Mutating a minibinder against an AAA+ ATPase domain-containing protein

The target is an AAA+ ATPase domain-containing protein from Loigolactobacillus rennini: MPILLLSGPANVGKTTLIKQALIEKQLQPAGIFSQPIAGVGFALYPAAQLVAPQSQPATHIFIDRRYQPTWIKPQLFANYGVKLLTAARWAPVVLLDEIGGVDLLAPQFYAALLSLLAQPIKIIGVIKSTTNYRKQKQRQHFDVTRQRHALWQQVQRQRGQIVTVNQNQTAVYQQLSQFLTATNNF

The starting binder is: MSKFYKLFQKLFEDEELFQIFMELFEKFADKFLKLFGSNPDGYNEEEFQKLVEKFFKKVEKLLKEFLKKQ

Predicted structure:
Amino acid sequence: MPILLLSGPANVGKTTLIKQALIEKQLQPAGIFSQPIAGVGFALYPAAQLVAPQSQPATHIFIDRRYQPTWIKPQLFANYGVKLLTAARWAPVVLLDEIGGVDLLAPQFYAALLSLLAQPIKIIGVIKSTTNYRKQKQRQHFDVTRQRHALWQQVQRQRGQIVTVNQNQTAVYQQLSQFLTATNNF
Amino acid sequence: MSKFYKLFQKLFEDEELFQIFMELFEKFADKFLKLFGSNPDGYNEEEFQKLVEKFFKKVEKLLKEFLKKQ
């Protein structure tokens, strides 16, 4: 299977499990990584930032809580996100962390994302849970429910897996490790 | 990391070449969104796959031409 996405509650350690598996396998991913920025919100980075962090100021802040109301910038996904996803087509492994939220407000990113998922490449990542989406939708007043449905359908059409992470991290880590080692026959 | 991945990173540092890429991508995105319409329910999967394949072939051609001129 070319796609393995983790879902589940915030702070359950999904990104940490992926980071540990990528480091263990000595893999540097292409794609996207969303990082929380203390006192600010969230910034979008190249996926390699997860395993090889560089000390530099956050420049692609797509959720900025310093504003009232919170400033959401989907345009960063429409240009910078599209660049990162298009380049990822030629990478041996791709990270998509986190997709299925405000990223889907950008039609260009939505198109690039669904197109990448249809390519014969190995994809690991985090997809925003329905519970967390509904909380964010209410709090930040946006609606990507139809785009999320299409995203789920595309993962299923590509015979990908969405794994819910609760408390049994050992089994999930073994699945991640096996996925990253497996040779896909495209 | 592959040559095309690294080459693509250098491509967006060149404003002229990046603009050419963005024009190519916007044409692709317009066709993609028309295929799905405003509602992402249902689409012709064969037509979708052909559209995506054609787009990535054009990007690959752009990168190969850029590589030859370096």

All structures and effects described here are computed predictions, and none has been checked by experiment.

The first variant combines Phe28Leu and Pro40Tyr, and its predicted interaction with the target suffers badly. In the starting design, Phe28 in the binder's second helix rests against the target's Ser115, and Pro40, in the loop that follows, against the target's Ala150. The variant cannot be placed reliably on the target, so there are no new contacts to read. Leucine is smaller than phenylalanine and tyrosine frees a backbone that proline restrains, but this variant cannot separate the two effects.

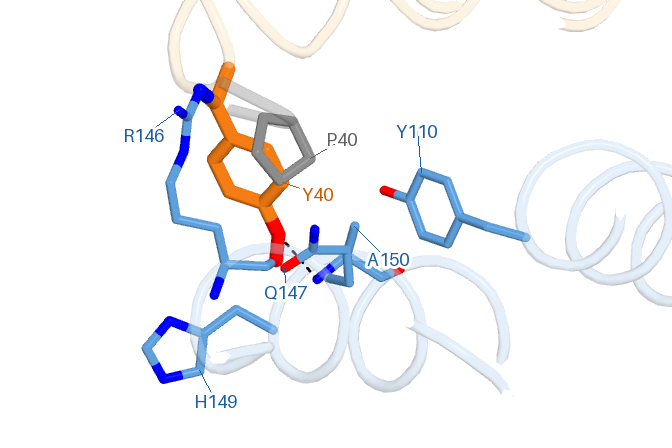
Pro40Tyr near the target's Tyr110, Arg146, Gln147 and Ala150, with the old side chain gray, the new one orange and target residues blue. In every panel, a dashed line is a polar contact in that particular model; the discussion ignores those that don't recur across predictions.

For Phe8Asp with Pro40Leu, the model expects binding to fall steeply. Phe8, in the binder's first helix, covers the target's Lys83, Thr86 and Ala87, and the variant has no well-defined bound position. Aspartate might look like a partner for the lysine, but it puts a short, charged group where a broad nonpolar ring sat. That is a plausible cost, though the loop mutation may contribute too.

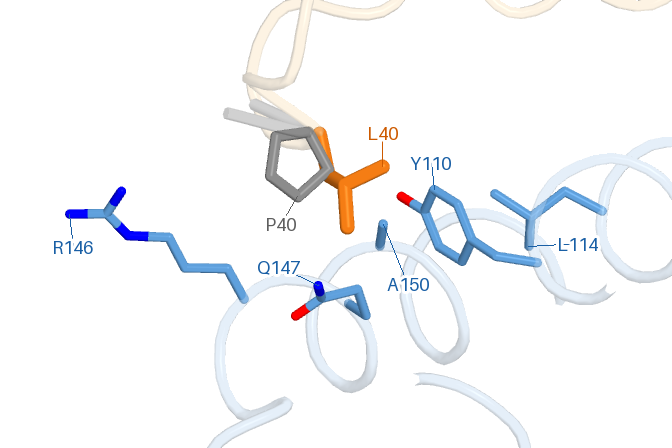
Pro40Leu near the target's Tyr110, Leu114 and Ala150, with the variant laid onto the earlier design's pose.

The Phe12Lys variant is predicted to be a much weaker binder than the working design, which is still the starting sequence. Phe12, further along the first helix, lies against the target's Lys83, and without it the model finds no dependable way to dock the binder. A ring can shelter the aliphatic stem of a lysine, whereas a second lysine probably offers poorer cover and brings like charges together.

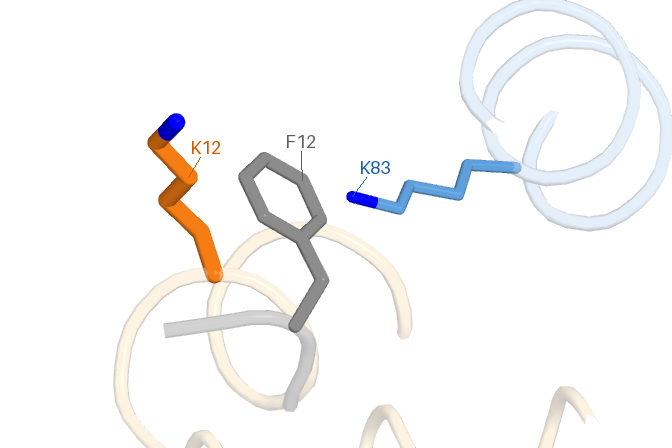
Phe12Lys beside the target's Lys83, with the variant laid onto the earlier design's pose.

Val52Ser seems to diminish affinity in the model. Val52 sits in the binder's third helix and meets the target's Ser115. The variant's placement is uncertain, so we cannot tell whether the two serines would pair. Trading valine's methyl groups for a hydroxyl presumably leaves this spot less well filled.

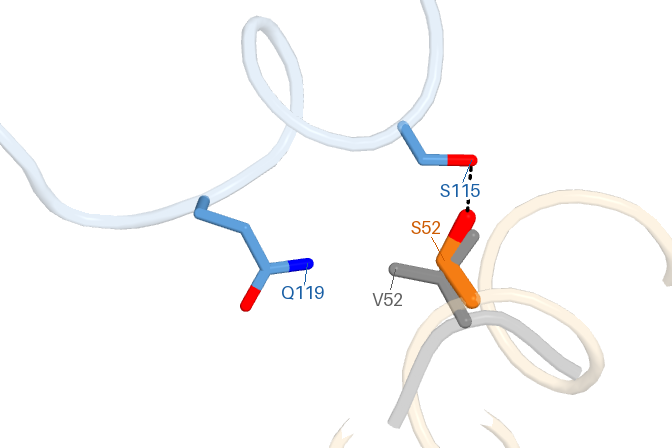
Val52Ser with the target's Ser115 and Gln119.

Ser2Leu together with Phe4His probably impairs binding severely, going by the prediction. Both binder positions address the target's Trp90: Ser2, at the N-terminus, hydrogen bonds to its backbone, and Phe4, in the first helix, leans on the residue. No trustworthy complex emerges for the variant. Leucine has no hydroxyl to offer and histidine is more polar than phenylalanine, so either could be responsible.

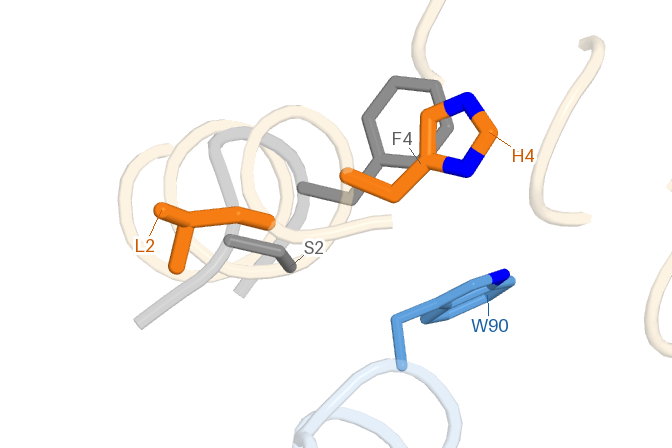
Ser2Leu and Phe4His around the target's Trp90.

Given Pro40Tyr alone, the variant is expected to surpass the working design in binding the target. The tyrosine only grazes the target's Ala150 and Gln153, where proline sat against Ala150. Elsewhere the binder's Val59 gains the target's Thr86, while Phe28 eases away from Ser115, Phe36 leaves Leu114, and Tyr43 loses its hydrogen bond to Arg157. These contacts do not explain the gain, though a loop freed from proline may settle more comfortably. The result also points to Phe28Leu as the liability in the first variant. Pro40Tyr enters the working design.

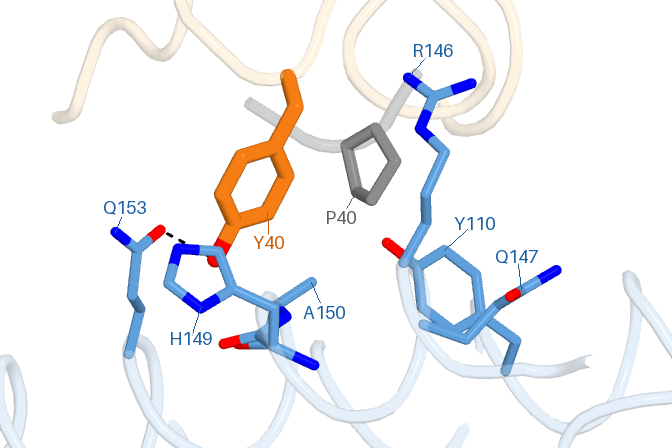
Pro40Tyr among the target's Tyr110, Arg146, Gln147, His149, Ala150 and Gln153.

With Val52Ser made on this new background, the modelled interaction suffers greatly. This time we can see the serine, and it does hydrogen bond to the target's Ser115. The binder's Phe48 also picks up the target's Leu114 and Ser115, and Phe28 closes on Ala111. Despite these additions, serine has now lost out on both backgrounds. I infer that valine's nonpolar bulk, perhaps also supporting the binder's own core, is worth more than a hydrogen bond that water could supply equally well.

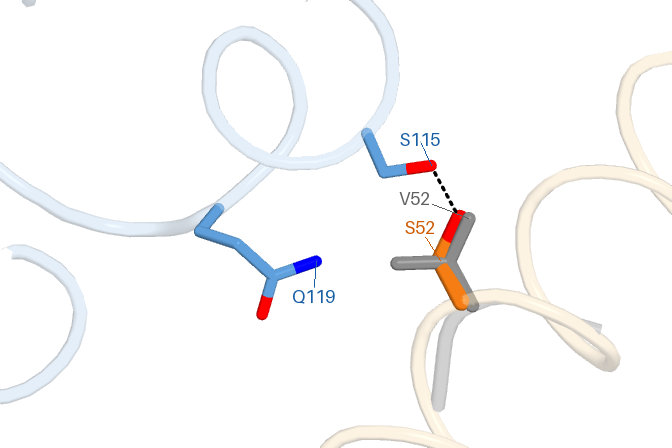
Val52Ser next to the target's Ser115 and Gln119.

For Phe12His, the model expects a sharp fall in binding, and it cannot settle on a bound arrangement. Histidine keeps a ring at the position facing the target's Lys83, but a smaller and more polar one. Taken with Phe12Lys, this suggests that the position needs a large hydrophobic surface and that aromaticity alone is not enough.

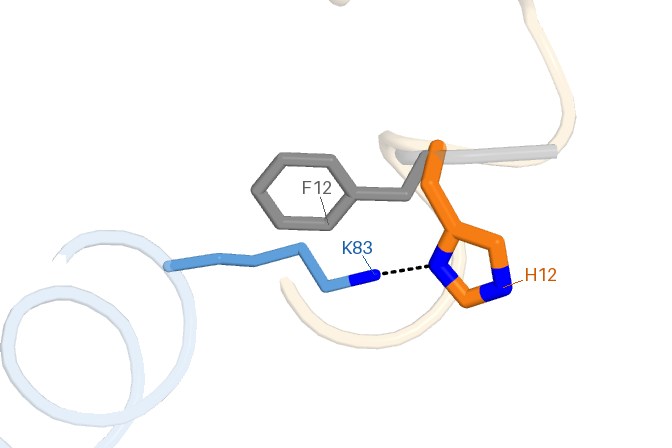
Phe12His facing the target's Lys83.

The Tyr5Met variant is computed to bind far more weakly than the working design. Tyr5, in the binder's first helix, spans the target's Ala30 and Ala87, whereas methionine touches Ala91 instead. The binder's Ser2 loses its hydrogen bond to the backbone of the target's Trp90, and Leu63 loses contact with the same tryptophan, with only a distant contact between the binder's Asn39 and the target's Arg146 in return. The flat, rigid ring probably seats this end of the binder in a way a flexible chain cannot.

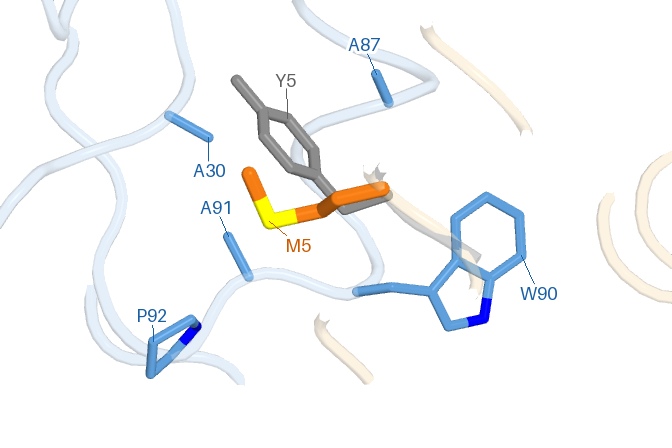
Tyr5Met with the target's Ala30, Ala87, Trp90, Ala91 and Pro92.

Phe28Tyr seems to diminish predicted affinity drastically. In the working design, Phe28 only brushes the target's Ala111 and Ser115, yet one added hydroxyl leaves the binder without a reliable placement. So light a contact hardly accounts for that. The ring may fit snugly between the binder's helices, where a polar tip would be hard to accommodate.

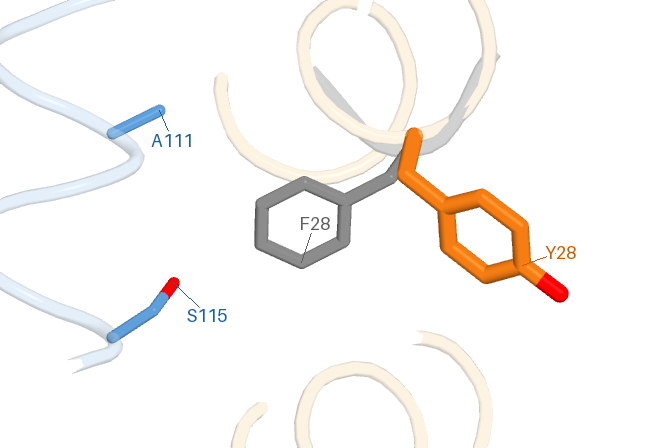
Phe28Tyr near the target's Ala111 and Ser115.

Val59Ala with Glu60Gln probably impairs binding heavily, according to the model. These neighbors in the binder's third helix both contact the target's Trp90, and Val59 also reaches Thr86. The variant's position on the target is unresolved. Alanine removes nonpolar bulk beside the tryptophan and glutamine removes a negative charge, and the loss cannot be assigned to either alone.

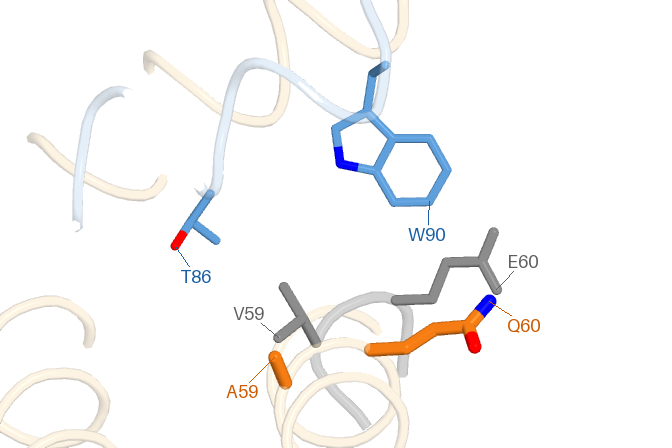
Val59Ala and Glu60Gln beside the target's Thr86 and Trp90.

Given Phe28Leu and Lys54Asp, the variant is expected to fall far short of the working design, and it yields no credible complex. Lys54, in the binder's third helix, has no persistent contact with the target, although aspartate reverses its charge and is a poor helix former. Phe28 makes only its glancing contacts with the target's Ala111 and Ser115. Still, every variant replacing it has fared poorly, which fits a structural role for this ring without clearing Lys54Asp.

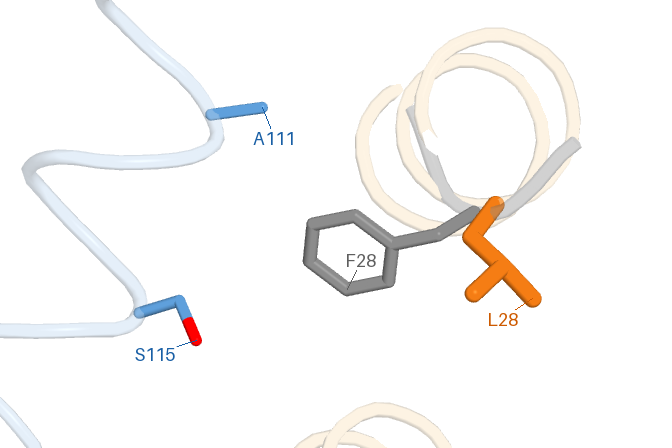
Phe28Leu close to the target's Ala111 and Ser115.

The predicted interaction between the target and the Glu26Asn variant benefits. Position 26, in the binder's second helix, just skims the target's Gln108 both before and after. The differences appear in the loop beyond that helix, where the backbone of Asn39 and Tyr40 now hydrogen bonds to the target's Tyr110 and the backbone of Asp41 to Arg157, while the binder's Tyr43 gives up its contact with that arginine. A better anchored loop could account for the gain, though how a shorter, neutral side chain so far away brings it about is unclear. Glu26Asn is carried forward alongside Pro40Tyr.

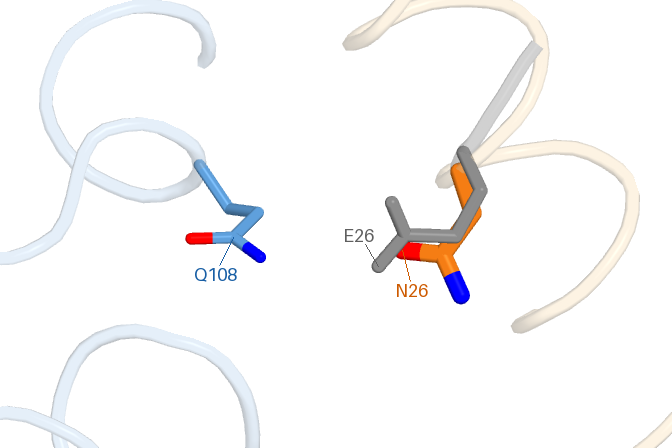
Glu26Asn beside the target's Gln108.

For Ser38Lys, the model expects binding to drop a long way. Ser38 belongs to that same binder loop, hydrogen bonding through its backbone to the target's Tyr110 and resting against Gln147. Lysine makes only a faint contact with the target's Arg146. The bonds from Asn39 and Tyr40 to Tyr110 disappear, as does Leu33's contact with it. Some starting contacts return, from the binder's Phe32 to Tyr110, Phe36 to Leu114 and Tyr43 to Arg157, but evidently do not compensate. A long, positive side chain near an arginine probably keeps the loop from tucking in.

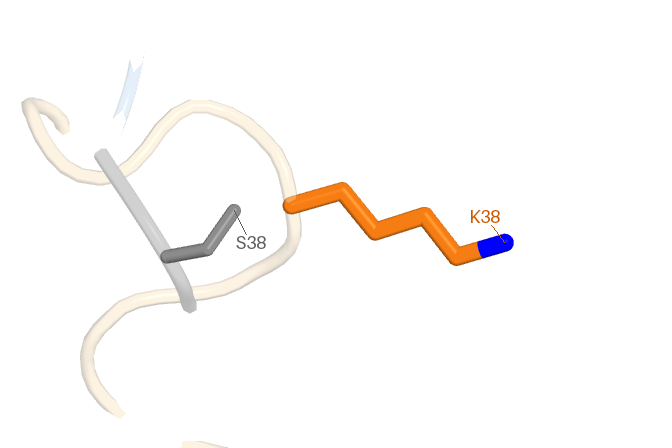
Ser38Lys, with the old binder laid onto the new pose and no target residue close enough to draw.

The Phe25Tyr variant is predicted to be a far weaker binder than the working design. Phe25, in the binder's second helix, nestles among the target's Val82, Gln108 and Ala112. Tyrosine instead hydrogen bonds to the backbone of the target's Leu104 and contacts Leu105, Pro107, Tyr110 and Gln147, with the whole binder docked differently. The original, largely nonpolar site probably has no room or partner for the hydroxyl, so the new contacts are best read as a sign of displacement.

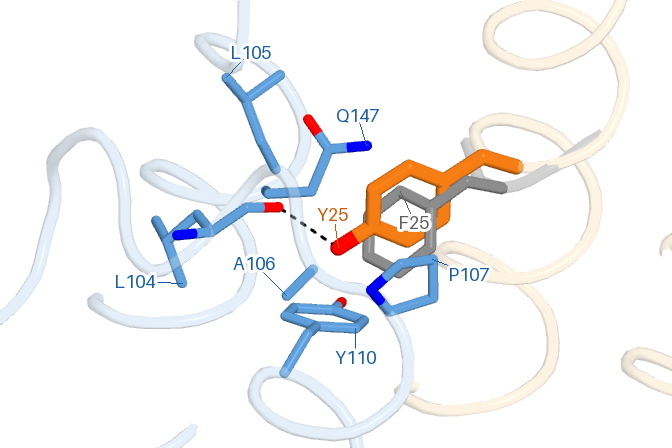
Phe25Tyr with the target's Leu104, Leu105, Pro107, Tyr110 and Gln147, the old binder laid onto the new pose.

Phe25His with Phe48Tyr seems to cut modelled affinity sharply, leaving the docking undetermined. Both mutations make a binder ring more polar, one in the site lined by the target's Val82 and Ala112, the other in the third helix against the target's Ala118. The outcome agrees with a need for a nonpolar ring at position 25, but Phe48Tyr may share the blame.

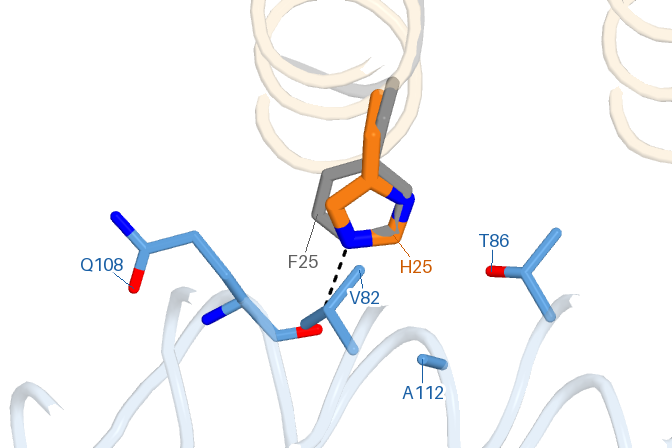
Phe25His among the target's Val82, Thr86, Gln108 and Ala112.

Phe4Tyr with Phe55Asp probably does great harm to binding, as the model has it. The binder's Phe4 contacts the target's Trp90, and Phe55, in the third helix, contacts Thr86. The variant has no convincing bound position. I suspect the aspartate more, since it puts a charge among hydrophobic neighbors, but neither mutation is tried alone.

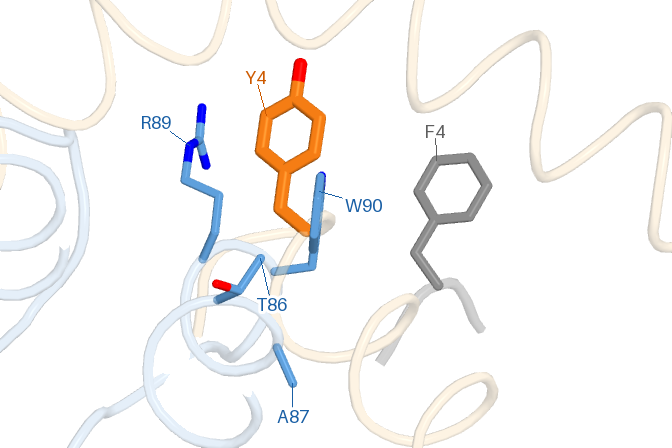
Phe4Tyr near the target's Thr86, Ala87, Arg89 and Trp90, with the variant laid onto the earlier design's pose.

Given Phe4Lys and Phe8Ile, the variant is expected to outdo the working design in binding the target. Lys4 keeps the contact with the target's Trp90, plausibly through its aliphatic stem, and a lysine's charge can also interact favorably with an indole ring. Ile8 retains the target's Ala87 and Trp90 but lets go of Thr86, which Phe8 touched, and the binder's Phe32 regains the target's Tyr110. Unlike the earlier aspartate, isoleucine keeps position 8 nonpolar. The gain belongs to the pair, and both mutations are kept.

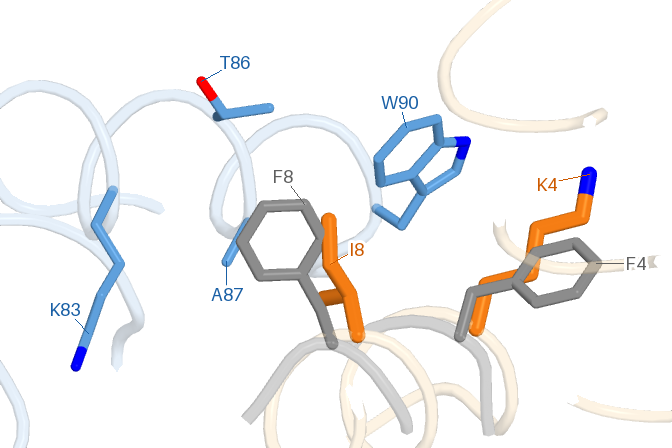
Phe8Ile and Phe4Lys with the target's Lys83, Thr86, Ala87 and Trp90.

The best design overall carries Phe4Lys, Phe8Ile, Glu26Asn and Pro40Tyr, and is predicted to bind far better than the start, with a confidently modelled interface. Its sequence is: MSKKYKLIQKLFEDEELFQIFMELFNKFADKFLKLFGSNYDGYNEEEFQKLVEKFFKKVEKLLKEFLKKQ

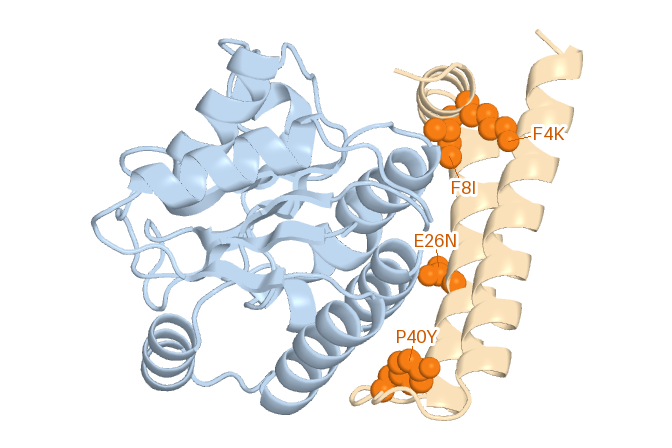
The final complex, with the target pale blue, the binder pale orange and the side chains that differ from the start as orange spheres.

The predictions favor a binder that surrounds the target's Trp90, here with Lys4, Ile8, Phe56, Val59, Glu60 and Leu63, and with hydrogen bonds from Ser2 and Glu60. Beside this cluster they favor Tyr5 across the target's Ala30 and Ala87, a large hydrophobic ring at binder position 12 against Lys83, and phenylalanine at position 25 against Val82 and Ala112. Binder position 52 does better with valine than serine, even opposite the target's Ser115, and Phe28 is worth keeping despite its slight contact. Positions 4 and 8 need not be aromatic, at least when changed together.

At the other end, the model favors the binder's Phe32 and Leu33 against the target's Tyr110, and a loop whose backbone bonds to Tyr110 and Arg157, with a small residue at 38, tyrosine at 40 and, further back, asparagine at 26. What it disfavors is a long positive side chain at position 38, and polar groups in place of the nonpolar ones at 12, 25, 28 and 52, even when the replacement makes a new hydrogen bond.